Interviewer: What chemical problem does this site on L-rhamnose mutarotase from Actinomycetes pose for a nanobody?

Designer: It is a mostly helical surface where arginines and aspartates lie close to nonpolar side chains. A binder has to cover the greasy parts without burying a charge that lacks a partner. Every structure and binding outcome here is predicted, and none is measured.

Interviewer: The target sequence is: MKNHAFTIRLKDEAAAEKYIALHREVWPEIVGPGGALDTIGVRKLQIFHIDPLTLFMYVEAEDHFEPVRDFLRANDLHPRVQEWDDMMHADGGLLERHPGNDGKLNWAPMRRIHHVDFTGVLPDLEDE

The starting nanobody is: EVQLVESGGGLVQAGGSLRLSCVASGIIPDDAILAWYRQPPGNERDWVATIYRRPTFYADSVKGRFTVSRDNAKNTLYLQMNSLEPEDTATYYCWDSDRRIWGQGTLVTVSS

Numbering is sequential along each chain, with no antibody scheme. How do the two meet?

Designer: The binder's D31 and D98 form salt bridges with the target's R73, and D31 also pairs with R69. The binder's I33, T50, Y52 and F57 surround the target's L77, while its framework W47 rests on the target's H78 and P79. This design is the current lead until a variant beats it.

Interviewer: How should the binder mutation Y52->W, in CDR2, rank against it?

Designer: About level in predicted binding, so the lead stays. Tryptophan covers the same target residues as tyrosine, T39, I40, R73 and L77, but drops the hydrogen bond to R73. That bond appears dispensable, and the larger ring brings no evident benefit.

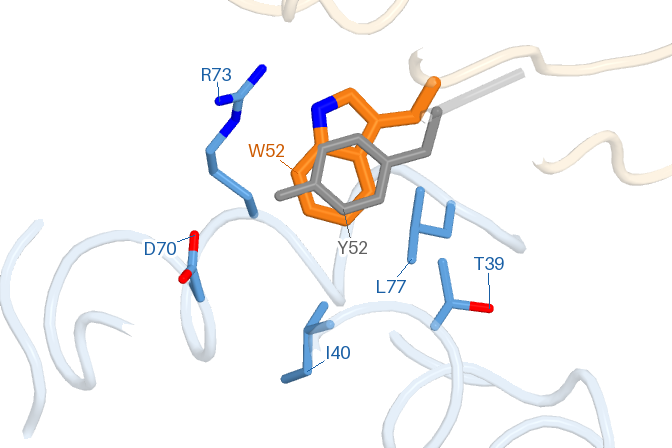
Y52->W beside the target's T39, I40, R73 and L77, with the old side chain gray, the new one orange and the target's residues blue. In every panel, a dashed line is a polar contact in that particular model; the text counts only contacts that most of the models share.

Interviewer: What's the binding outcome of I33->P, in CDR1?

Designer: No meaningful shift is predicted. Isoleucine touches the target's R73, D76 and L77, and proline keeps only R73. Elsewhere, the binder's R53 gains a hydrogen bond to the target's H64 but also nears the positive R73. The gains and losses may cancel, and I33 stays.

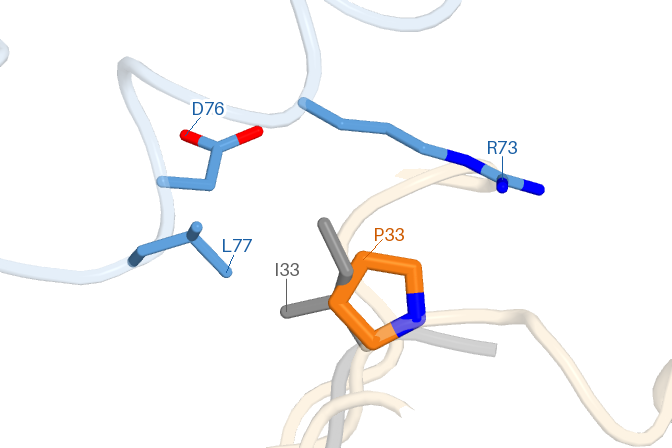
I33->P with the target's R73, D76 and L77.

Interviewer: Would you estimate that T50->Y, in CDR2, improves, impairs or maintains binding?

Designer: It likely impairs it severely. Threonine lies against the target's L77 and hydrogen bonds to its backbone. With tyrosine, no reliable complex emerges, perhaps because a large ring cannot fit where a short side chain sits so close.

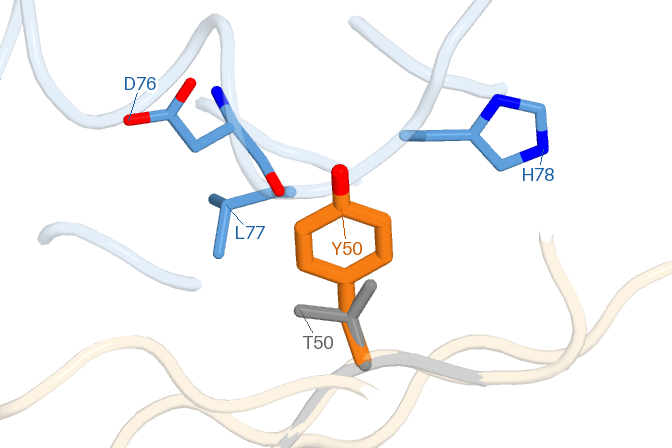
T50->Y laid onto the earlier design's pose, with the target's D76, L77 and H78.

Interviewer: Is the R53->D variant worse at binding than the current lead?

Designer: No, they're predicted to be comparable, and R53 stays. This CDR2 arginine sits near the target's R69, so reversing its charge could relieve repulsion. But aspartate finds no lasting contact, and the binder's D31 loses its salt bridge to the target's R73, which may offset any relief.

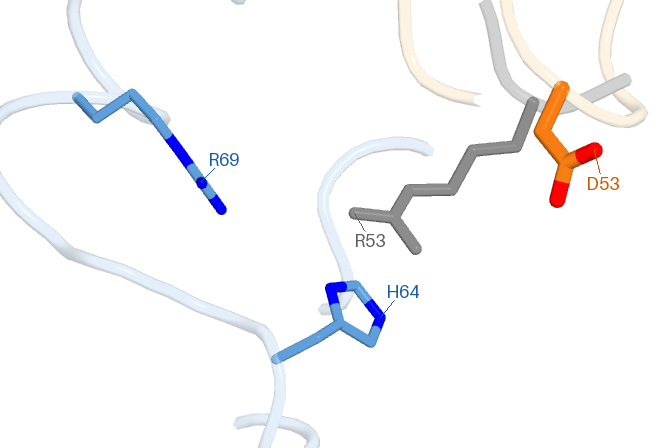
R53->D with the target's H64 and R69.

Interviewer: In what direction, if any, would Y52->L move binding?

Designer: Upward in the prediction, so this variant becomes the current lead. Leucine keeps the target's T39 and L77 while giving up I40 and R73, and the binder's R53 is no longer close to the target's R69. A smaller aliphatic group may let the loop settle better than either aromatic ring does.

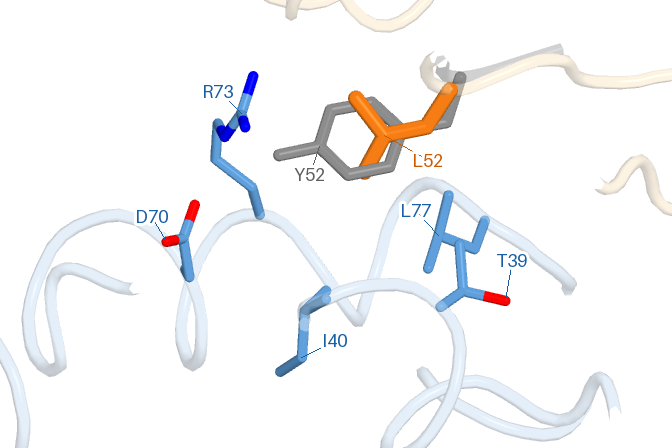
Y52->L with the target's T39, I40, R73 and L77.

Interviewer: With L52 in place, does I33->A give the target a stronger partner?

Designer: No, a much weaker one is predicted, with no dependable binding position. Alanine's methyl group probably leaves a gap where isoleucine meets the target's R73, D76 and L77. Even proline, tolerated earlier, offers more nonpolar bulk.

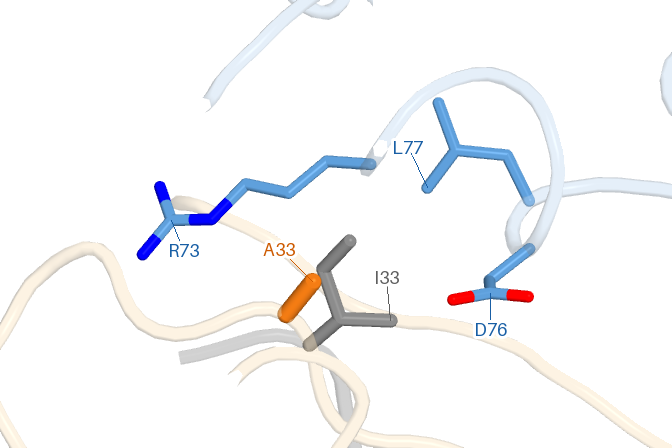
I33->A with the target's R73, D76 and L77.

Interviewer: Where does I33->F rank against the current lead?

Designer: Far below it in predicted binding, and the pose is uncertain. Phenylalanine is hydrophobic like isoleucine, but its broad, rigid ring may crowd the target helix carrying R73, D76 and L77. Size seems to matter in both directions here.

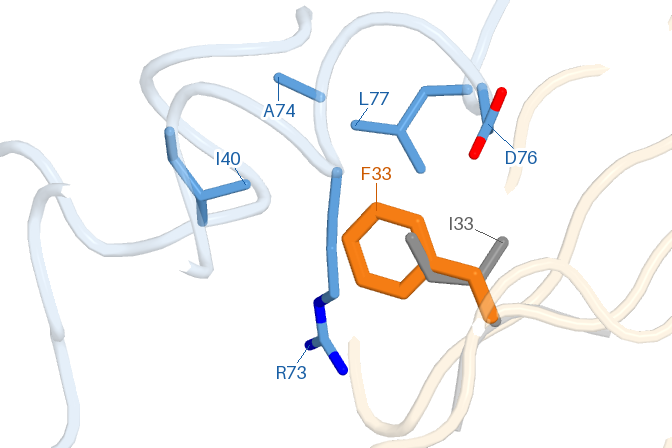
I33->F with the target's I40, R73, D76 and L77.

Interviewer: What comes of D31->R and I33->D together, both in CDR1?

Designer: A large predicted reduction, with no credible complex. In the lead, D31 pairs with the target's R69 and makes a backbone hydrogen bond to R73. Arginine would bring positive charge to those arginines, while aspartate at 33 would put a charge by the target's L77 and acidic D76. Either could hurt, and this variant cannot separate them.

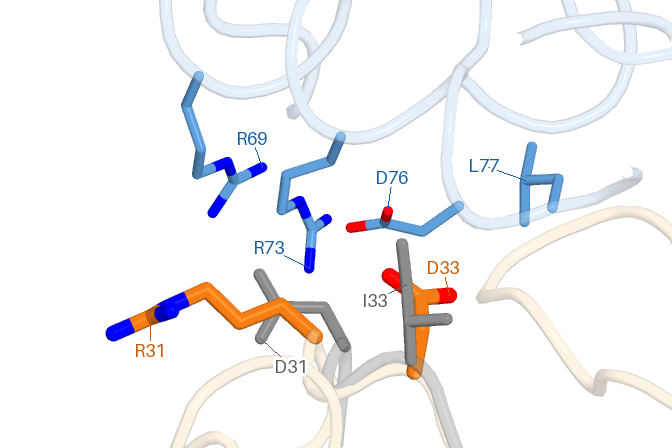
D31->R and I33->D laid onto the earlier design's pose, with the target's R69, R73, D76 and L77.

Interviewer: Is R53->K likely to improve, impair or maintain binding?

Designer: It likely impairs it. Arginine only grazes the target's T39 and H64 in the current lead, and lysine holds no consistent contact. Aspartate also lacked contacts, yet made little difference on the starting design, so the contacts don't explain this drop.

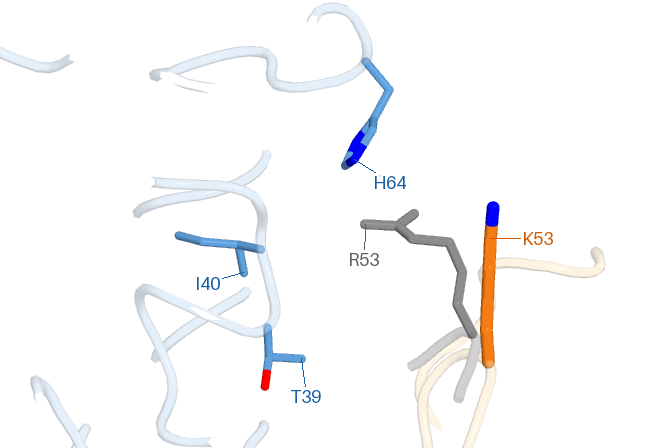
R53->K with the target's T39, I40 and H64.

Interviewer: Does the variant with I33->V and, in CDR3, S97->G bind worse than the current lead?

Designer: No, it's predicted to bind better, and both mutations carry forward. Valine keeps the target's R73 and L77 but leaves D76, while glycine loses serine's hydrogen bond to D76 and only brushes it. The binder's W95 now lies against that aspartate, and its R53 hydrogen bonds to the backbone of the target's T39. Trimming may allow a closer fit, though neither mutation can take the credit alone.

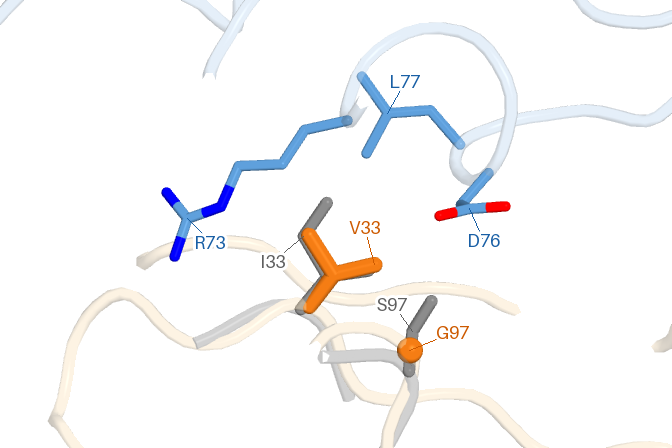
I33->V and S97->G with the target's R73, D76 and L77.

Interviewer: Which way, if any, does G97->L move binding?

Designer: Sharply downward in the prediction, with no well-defined pose. Glycine sits at the edge of the target's D76, where serine also fitted. Leucine may crowd that carboxylate and shield it from water without offering a polar partner.

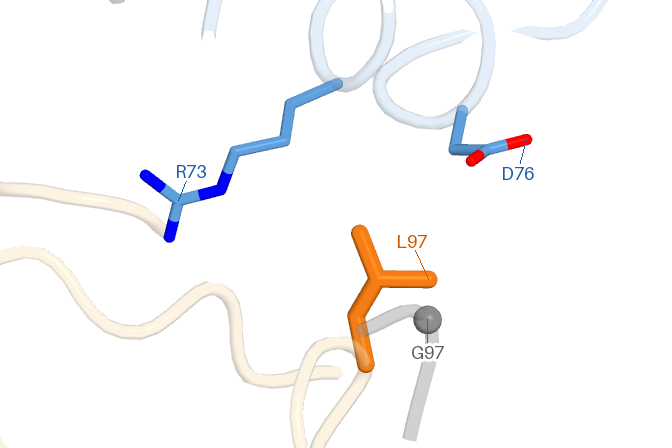
G97->L with the target's R73 and D76.

Interviewer: Does D98->S, in CDR3, make the nanobody a stronger partner?

Designer: No, it's expected to be far weaker, and the complex cannot be placed reliably. Aspartate forms a salt bridge with the target's R73. Serine is polar but shorter and neutral, which suggests that a hydroxyl cannot stand in for that carboxylate.

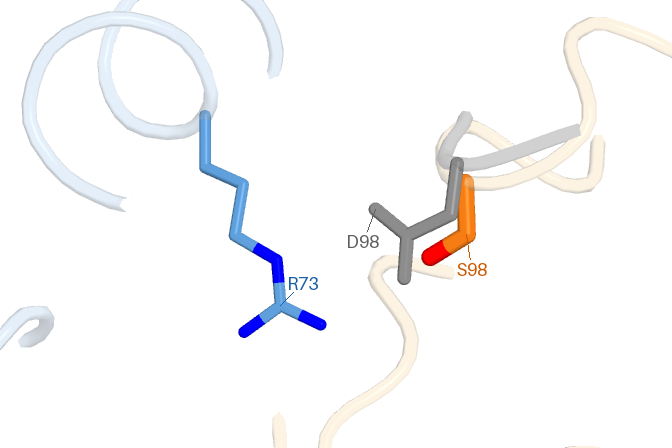
D98->S laid onto the earlier design's pose, with the target's R73.

Interviewer: How should R100->L, also in CDR3, be ranked?

Designer: Far below the current lead in modelled binding, without a trustworthy pose. In the lead, this arginine forms a salt bridge with the target's D76, which leucine cannot do. CDR3 seems to need both charges, negative toward the target's R73 and positive toward its D76.

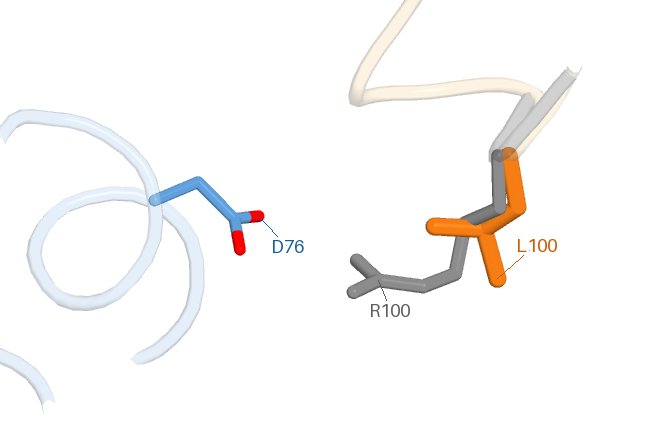
R100->L laid onto the earlier design's pose, with the target's D76.

Interviewer: What's the outcome of V33->A?

Designer: A steep reduction in predicted binding, and no convincing arrangement of the chains. Valine's branch meets the target's R73 and L77, and alanine probably falls short of filling that space. Alanine fares badly with either serine or glycine at binder position 97.

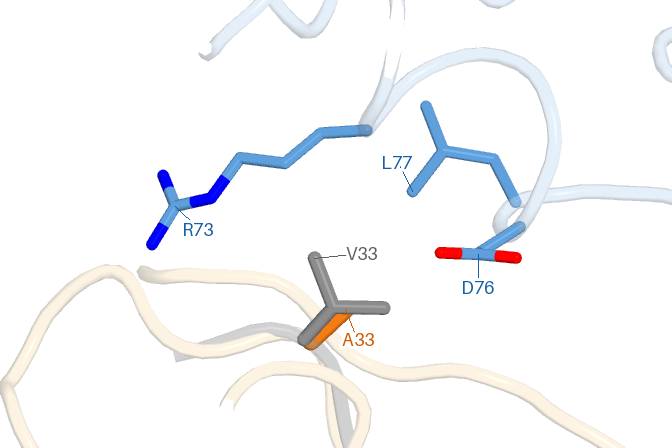
V33->A laid onto the earlier design's pose, with the target's R73, D76 and L77.

Interviewer: What's your estimate for F57->L, in CDR2?

Designer: It likely impairs binding greatly. Phenylalanine spans the target's G35, L77 and H78, whereas leucine reaches only L77. The binder's R53 also loses its hydrogen bond to the target's T39 backbone. Glycine leaves the target's main chain exposed, and a flat ring probably covers that surface better.

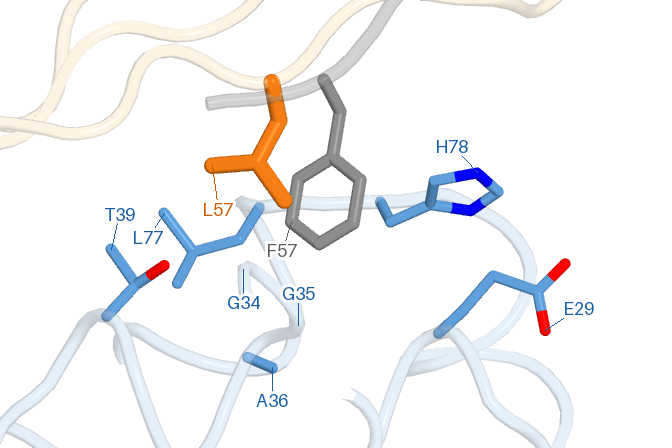
F57->L with the target's G35, L77 and H78.

Interviewer: Is the L52->V variant worse at binding than the current lead?

Designer: Yes, far worse by prediction. Valine keeps the target's T39 but loses L77, and the binder's R53 loses both its bond to the T39 backbone and its unfavorable closeness to R73. Tyrosine, tryptophan and leucine all reach L77, so valine is probably too short.

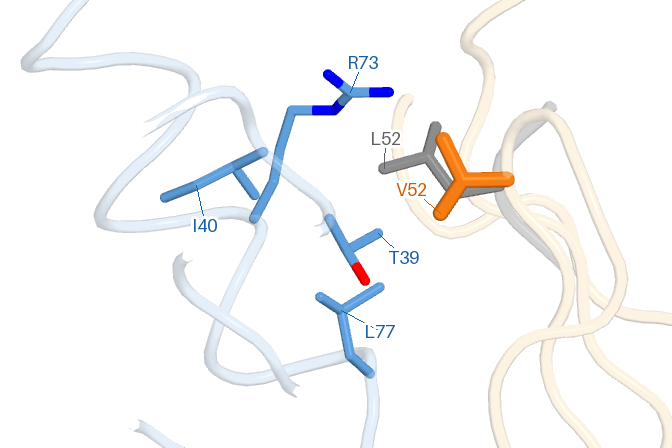
L52->V with the target's T39, I40, R73 and L77.

Interviewer: In what direction, if any, does D31->Y move binding?

Designer: Strongly downward in the prediction, leaving the pose unresolved. In the current lead, aspartate pairs with the target's R69 and R73, and its backbone hydrogen bonds to R73. Tyrosine adds bulk and removes the charge. This single mutation supports the inference that those arginines want an acidic neighbor.

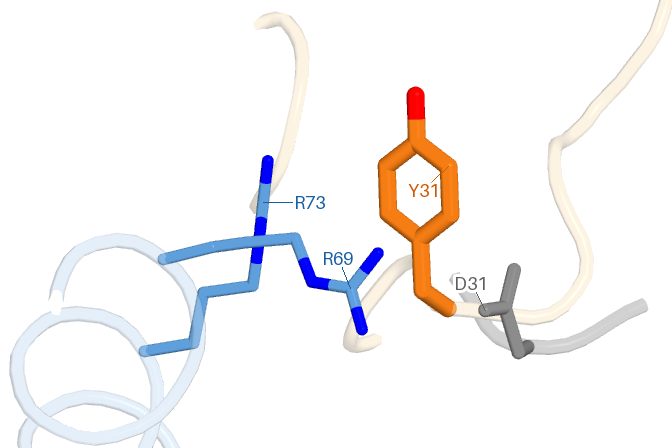
D31->Y with the target's R69 and R73.

Interviewer: Does F57->G give the target a stronger partner?

Designer: No, a far weaker one is expected, with no secure binding position. Glycine removes the whole ring that covers the target's G35, L77 and H78, and may loosen the binder's backbone too. As with leucine, lost coverage is a plausible cause.

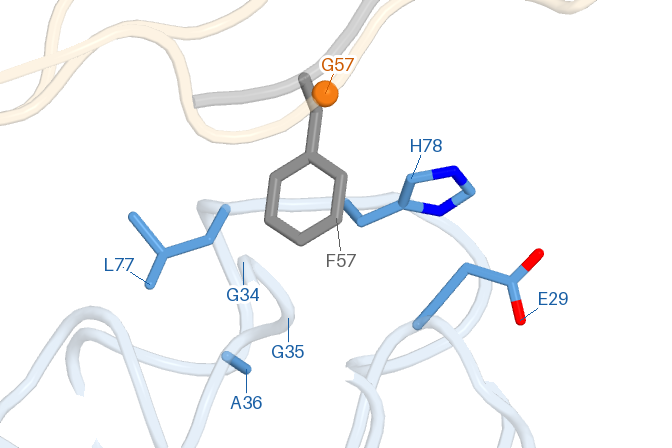
F57->G with the target's G35, L77 and H78.

Interviewer: How does P55->Y, in CDR2, rank against the current lead?

Designer: Far above it in predicted binding, so it takes the lead. Proline has no persistent target contact, but tyrosine lies across the target's G34, D38 and T39 and hydrogen bonds to D38. The binder's D31 loses its salt bridge to R73, and its R53 loses the bond to the T39 backbone. The newly covered surface apparently outweighs both.

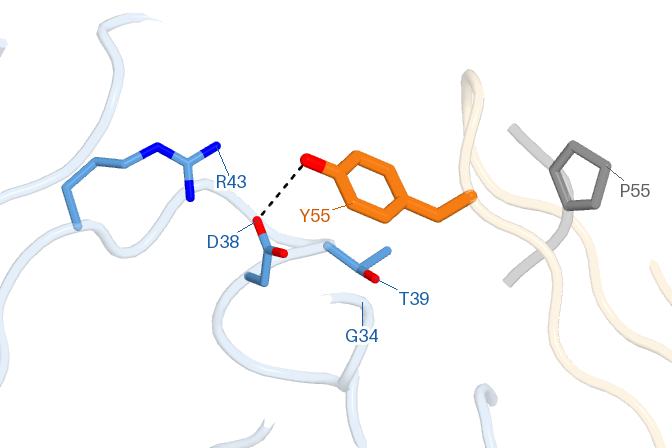
P55->Y with the old binder laid onto the new pose, beside the target's G34, D38, T39 and R43.

Interviewer: Which design is best overall?

Designer: That one, which carries I33->V, Y52->L, P55->Y and S97->G. It is predicted to bind far better than the start, with a confidently modelled interface.

Its sequence is: EVQLVESGGGLVQAGGSLRLSCVASGIIPDDAVLAWYRQPPGNERDWVATILRRYTFYADSVKGRFTVSRDNAKNTLYLQMNSLEPEDTATYYCWDGDRRIWGQGTLVTVSS

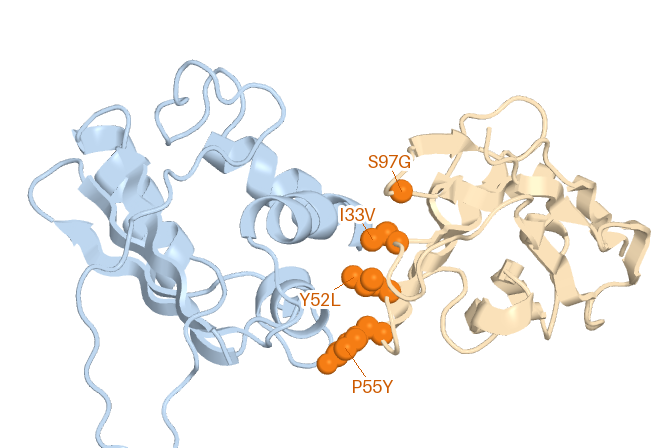
The whole final complex, with the target pale blue, the binder pale orange and the side chains that differ from the start as orange spheres.

Interviewer: What does this target want from a binder?

Designer: The predictions favor nonpolar cover of the right size around the target's L77, flanked by matched charges. On the binder, that means a short threonine at 50, leucine at 52 to reach the target's T39 and L77, and phenylalanine at 57 to span G35 through to H78. Tyrosine at 55 extends the interface and offers the target's D38 a hydrogen bond. Position 33 suits a compact nonpolar residue such as valine, and 97 a very small one.

For charge, they favor the binder's D31 toward the target's R69, D98 toward R73, and R100 toward D76. The binder's W47 and W95 also make contact, but no variant tests them, and the role of its R53 remains unclear.

They disfavor removing those paired charges, adding large side chains at binder positions 33, 50 or 97, and shrinking to alanine at 33, valine at 52, or leucine or glycine at 57.